# Minibinder variants against a putative restriction endonuclease from Leptospira

Target, a putative Leptospira restriction endonuclease: MDVTIPKSEFDLTQTLNGVSFVTPSPLGFHQQILGKLFFQFQLCLQKETLGAIFTAPLDVILEKGVNVVQPDLIYIKNQNLSIFNPNGHIHGIPDLLVEIISPGSISRDTVDKFAIYEKYGVSEYWIVFPEQKVVEVFVLKSGKYSLTCSTENTNGKIISSAFPNWQLGLEQLFS

Starting binder: MVTKEELKQLLSEALEAVHNGDVKRGIELADQITAKLEEVERTGDRSGGVTDALVILFRVLVRVLRKALAEIAAQ

All structures and outcomes here are computed rather than measured, with each effect judged by comparing how the predicted interfaces score.

## Binder helix 3 along the target's F114 and E152

The first mutant, A53->K, is predicted to weaken binding greatly. In the starting design, A53 on binder helix 3 rests against the target's F114. With lysine there, the binder cannot be placed reliably, so its new contacts are unknown. A long, charged side chain probably fits poorly where a methyl group met an aromatic ring.

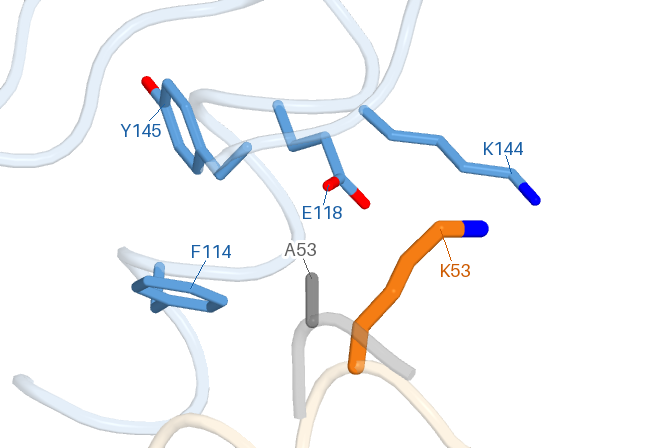
A53->K near target F114, E118, K144 and Y145, with the old side chain in gray, the new one in orange and target residues in blue. Throughout, dashed lines are the polar contacts of just the one model drawn; the text goes by what most predictions agree on, which may be fewer bonds.

With K67->Y, the modelled interaction also gets much weaker. The binder's K67, further along helix 3, lies against target Q132 and forms a salt bridge with E152. The mutant has no dependable pose, but tyrosine cannot supply the positive charge for that bridge, which may account for the loss.

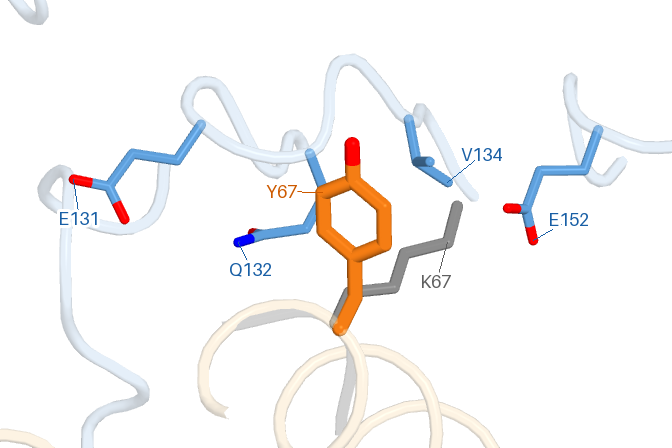
K67->Y superimposed on the earlier pose, beside target E131, Q132, V134 and E152.

The swap L54->D leaves predicted binding about the same. Leucine contacts target F114, whereas aspartate only grazes it, and the binder's R63 gains a hydrogen bond to target S150. The leucine contact seems to contribute little, and the starting design remains the running best.

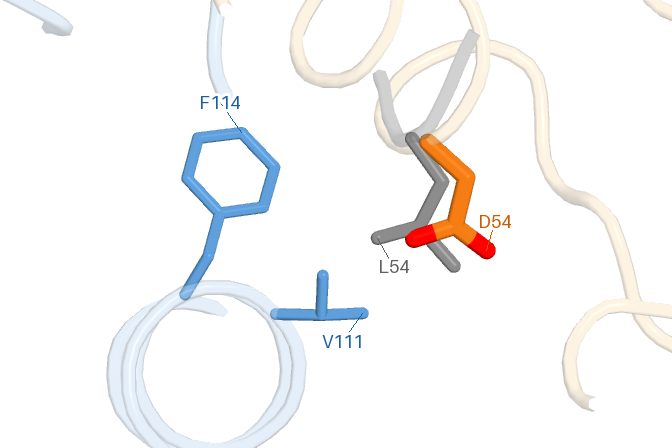
L54->D beside target V111 and F114.

L57->I is likewise roughly level by the score. Isoleucine keeps the contact with target F114 and exchanges V111 for T110. Elsewhere, gains such as a salt bridge from binder D52 to target K144 accompany lost packing at binder K8, L54 and I56. A hydrophobic residue of the same size appears acceptable here, though the swap is not kept.

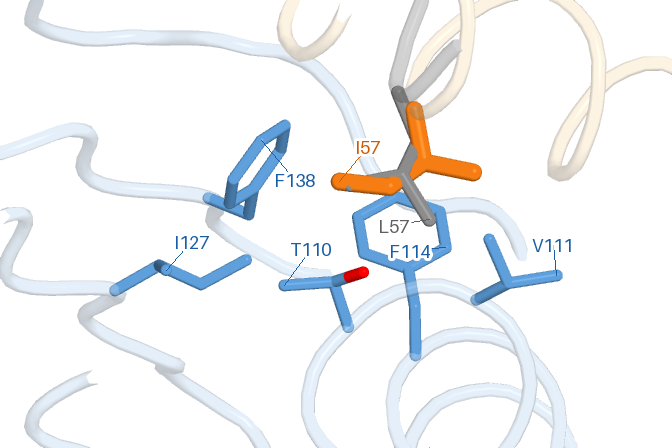
L57->I among target T110, V111, F114, I127 and F138.

The mutant A53->V/L57->A/L65->M is predicted to diminish binding. V53 reaches target A115 and E118 as well as F114, while A57 retains F114 but loses V111. Binder position 65 makes no steady contact before or after. Shortening L57 is a plausible cause, but this mutant cannot separate the three swaps.

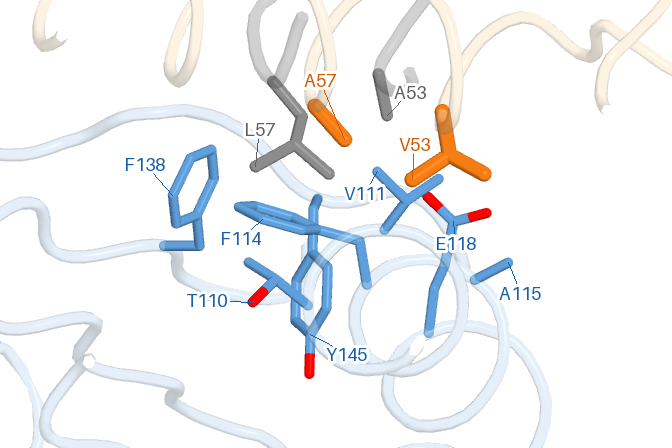
A53->V/L57->A near target residues including V111, F114, A115 and E118.

## Binder helices 1 and 3 at the target's R108 and acidic patch

K8->W/L15->Y/L54->W is predicted to strengthen binding and becomes the running best, so all three swaps are carried forward. On binder helix 1, W8 gives up the lysine's salt bridge to target D112, keeps R108 and V111, and extends over I106 and S107. Binder Y15 touches target S105 and I106, where leucine touched I106 and S107. On helix 3, position 54 moves from target F114 to R108 and V111.

The pose shifts, pairing binder E5 with target R108 and setting binder L11 against I106, although binder K4 now approaches the like charge of R108. Broad aromatic packing may outweigh the lost salt bridge, but this comparison credits only the combination.

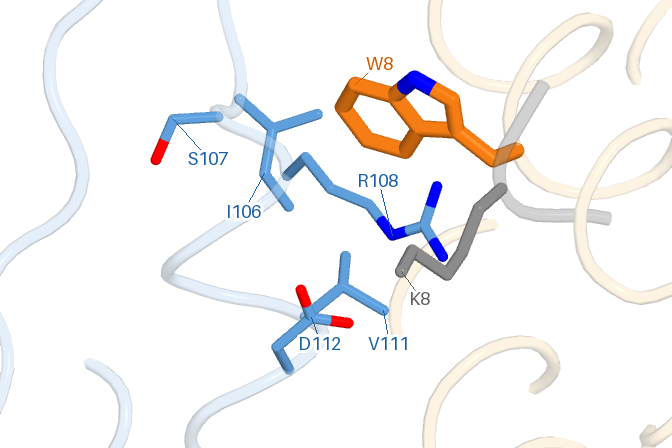
K8->W beside target I106, S107, R108, V111 and D112.

Against this running best, K4->W/E5->T/F58->S is far inferior by the score. W4 replaces the like-charge encounter with packing against target R108. However, T5 loses the salt bridge to R108, and S58 loses the phenylalanine's contact with target V111. Binder W8 and L11 also leave target I106, while binder Y15 and H19 gain contacts. The losses apparently dominate, though no single swap can be blamed.

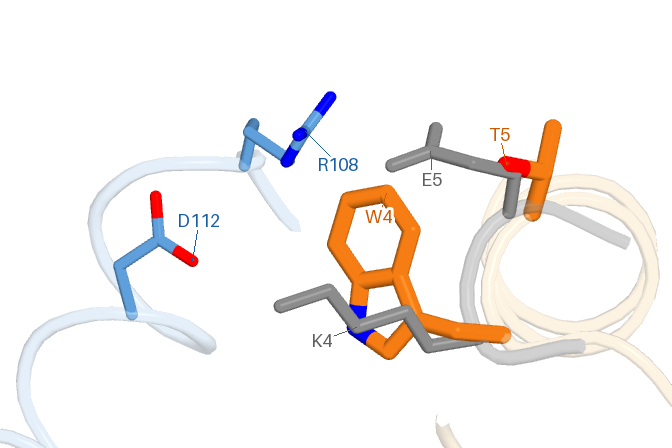
K4->W/E5->T near target R108 and D112.

The modelled interaction becomes far weaker with R63->H/K67->S/A68->T. In the running best, binder R63 forms salt bridges with target E136 and E152 and a hydrogen bond with S150. Binder K67 also pairs with E152, and binder A68 lies against target Q132. The mutant yields no trustworthy placement. Removing both long, basic side chains from an acidic patch is a likely reason, although the effect of T68 is not separated.

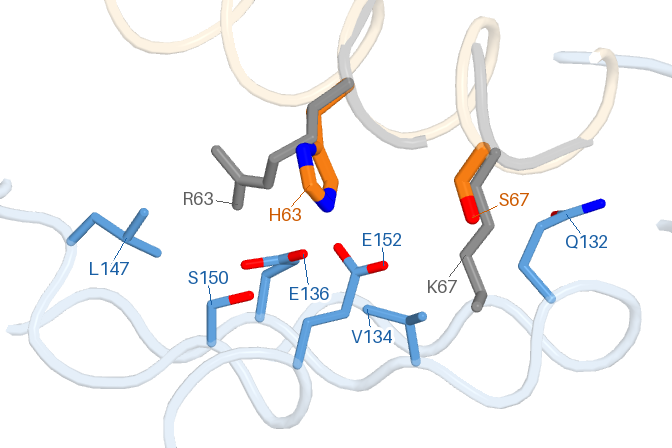
R63->H/K67->S superimposed on the earlier pose, with target Q132, V134, E136, L147, S150 and E152.

The reversion W8->K is predicted to diminish binding sharply. Lysine restores the salt bridge to target D112 and still touches V111, but loses I106, S107 and R108. The bridge from binder E5 to target R108 also disappears. This mutant isolates position 8 and suggests that a wide indole ring serves this surface better than a charge pair with D112.

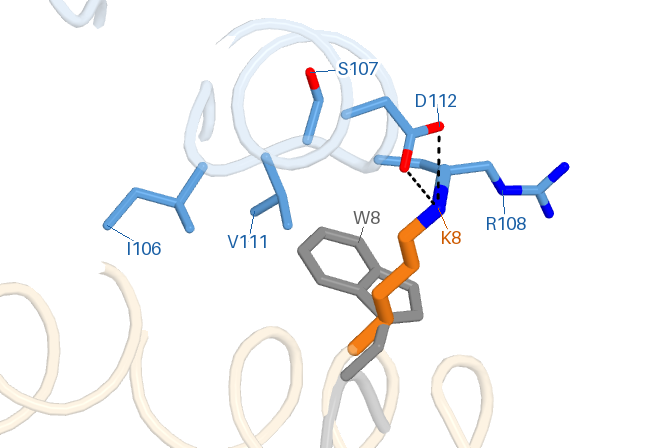
W8->K beside target I106, S107, R108, V111 and D112.

## Binder helix 3 across the target's helix and strands

L57->H makes the modelled interaction much weaker. Leucine sits against target V111 and F114. In the mutant the binder adopts a different pose, with histidine hydrogen-bonding to target E136 and lying against E136 and F138. A polar ring seems poorly suited to the original hydrophobic site, and the new hydrogen bond does not compensate.

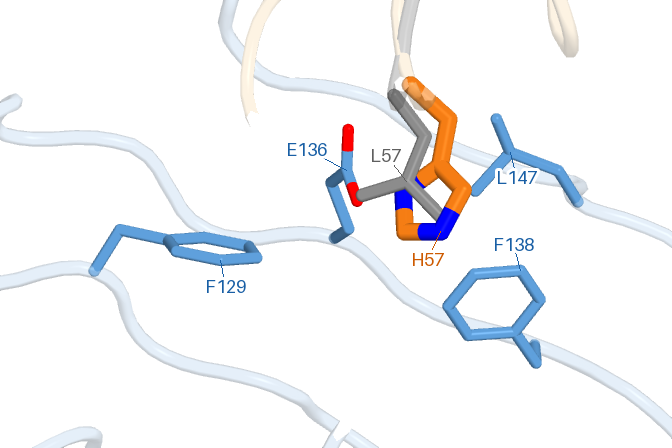
L57->H with the old binder superimposed on the new pose, near target F129, E136, F138 and L147.

For I56->V, the prediction is a large weakening of binding. Binder I56 contacts target F138, while valine, one carbon smaller, finds no steady partner. The pose shifts and binder V60 loses target L147. The extra reach of isoleucine may help seat helix 3 on these strands.

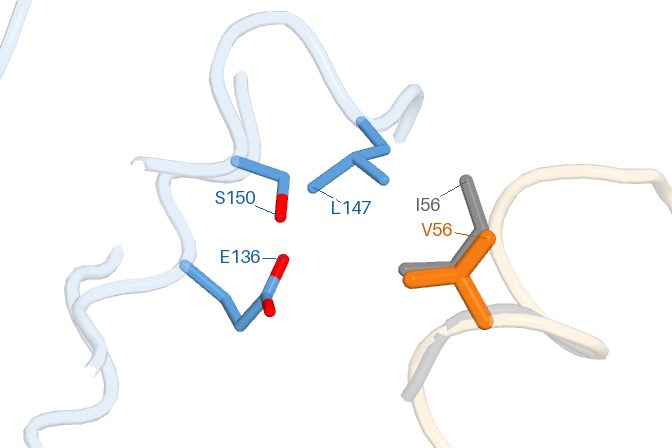
I56->V with the old binder superimposed on the new pose, near target E136, L147 and S150.

By the score, E5->Q/W54->Q/K67->R is greatly inferior to the running best. Q5 loses the salt bridge to target R108, and Q54 touches target A115 in place of R108 and V111. R67 preserves the bridge to target E152 but leaves Q132. Binder D52 and I56 also lose target K144 and F138, respectively. The losses span both helices and cannot be assigned to one swap.

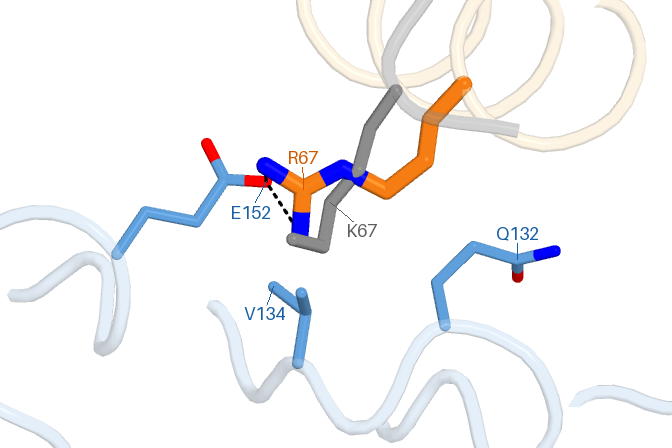
K67->R beside target Q132, V134 and E152.

On its own, L57->A is predicted to weaken binding severely. Alanine still touches target V111 and F114, so its partners alone do not explain the result. Binder V60 moves from target L147 to F129, and binder R63 loses its hydrogen bond to target S150. Together with the isoleucine and histidine mutants, this suggests that position 57 needs both bulk and hydrophobicity.

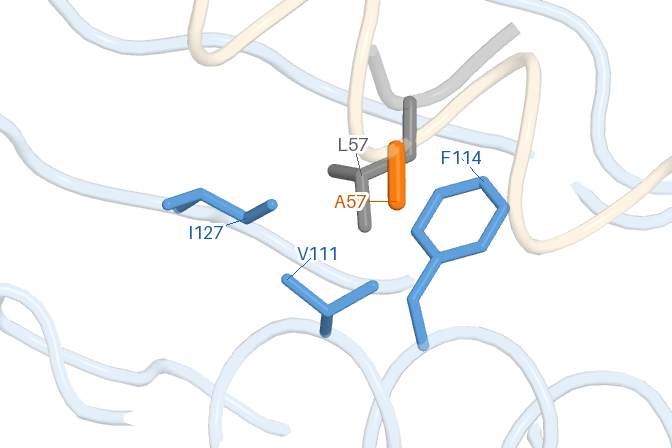
L57->A beside target V111, F114 and I127.

V64->F/K67->T/E71->Q gives a far weaker modelled interaction. Beforehand, binder V64 fits against target F129 and Q132, binder K67 pairs with E152, and binder E71 only brushes E131 and Q132. The mutant's pose is too uncertain to interpret. Crowding by phenylalanine or loss of the lysine's charge could each contribute.

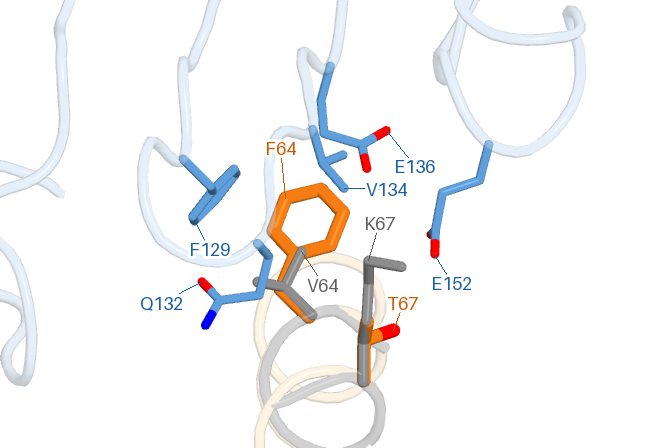
V64->F/K67->T superimposed on the earlier pose, with target F129, Q132, V134, E136 and E152.

The single swap E71->R is predicted to diminish binding greatly. Where glutamate hardly reaches the target, arginine makes a hydrogen bond to the backbone of E131, while binder K67 loses its contact with target Q132. These small changes do not explain so large an effect. The running best remains K8->W/L15->Y/L54->W.

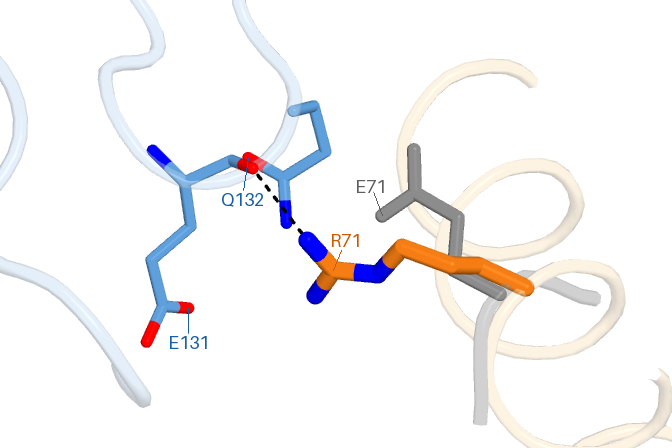
E71->R near target E131 and Q132.

## Binder helix 1 at the target's P103–I106 loop

Y15->S is predicted to boost binding and is kept in the running best. Tyrosine lies against target S105 and I106. Serine still touches I106 and forms hydrogen bonds to the backbone of P103, S105 and I106. Binder V18 and H19 now reach target G104, and binder V64 reaches P103, although binder V60 and L61 lose target L147 and I106, respectively. A short side chain with a hydroxyl group probably lets the helix approach the loop and engage its backbone.

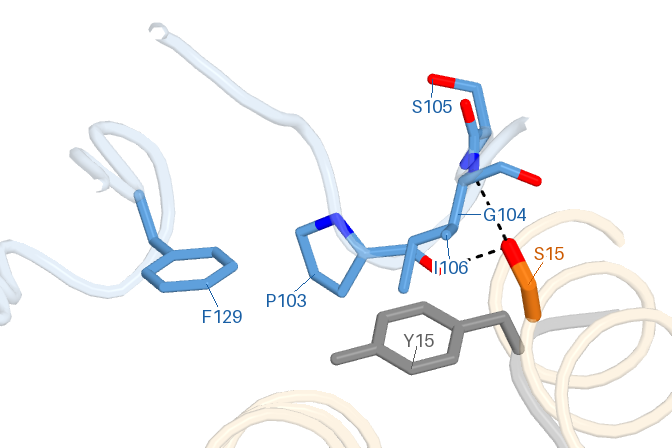
Y15->S beside target P103, G104, S105, I106 and F129.

## The whole interface

The best design overall carries K8->W/L15->S/L54->W and is predicted to bind far more strongly than the start, with a confidently modelled interface.

Final binder: MVTKEELWQLLSEASEAVHNGDVKRGIELADQITAKLEEVERTGDRSGGVTDAWVILFRVLVRVLRKALAEIAAQ

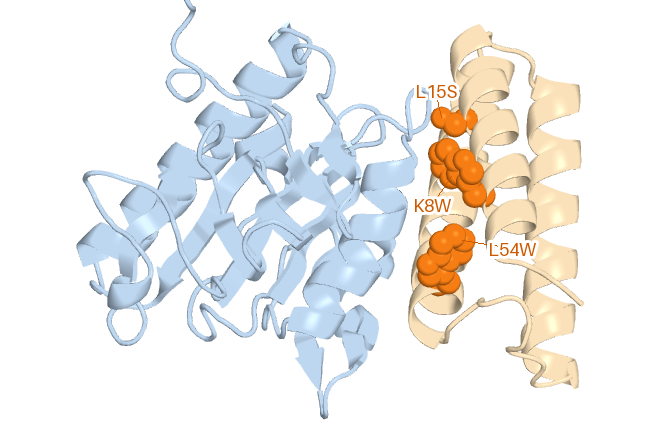
The final complex, with the target in pale blue, the binder in pale orange and side chains that differ from the start as orange spheres.

On binder helix 1, the predictions favor tryptophan at position 8, covering target I106, S107, R108 and V111, and serine at position 15, hydrogen-bonding to the loop backbone. On helix 3, they favor a small residue at 53 against target F114, isoleucine at 56 against F138, and a leucine-sized hydrophobic residue at 57 against V111 and F114. They also support keeping binder R63 and K67 opposite the target's acidic E136 and E152, although R63 is changed only in combination. The individual contributions of binder W54, F58 and V64 are likewise unresolved.

The predictions disfavor lysine at binder position 8 or 53, a shorter side chain at 56 or 57, histidine at 57, loss of the positive charge at 67, and arginine at 71. An added salt bridge or hydrogen bond is not enough in itself: the favored design makes its polar contacts while keeping hydrophobic packing on the target's V111, F114 and F138.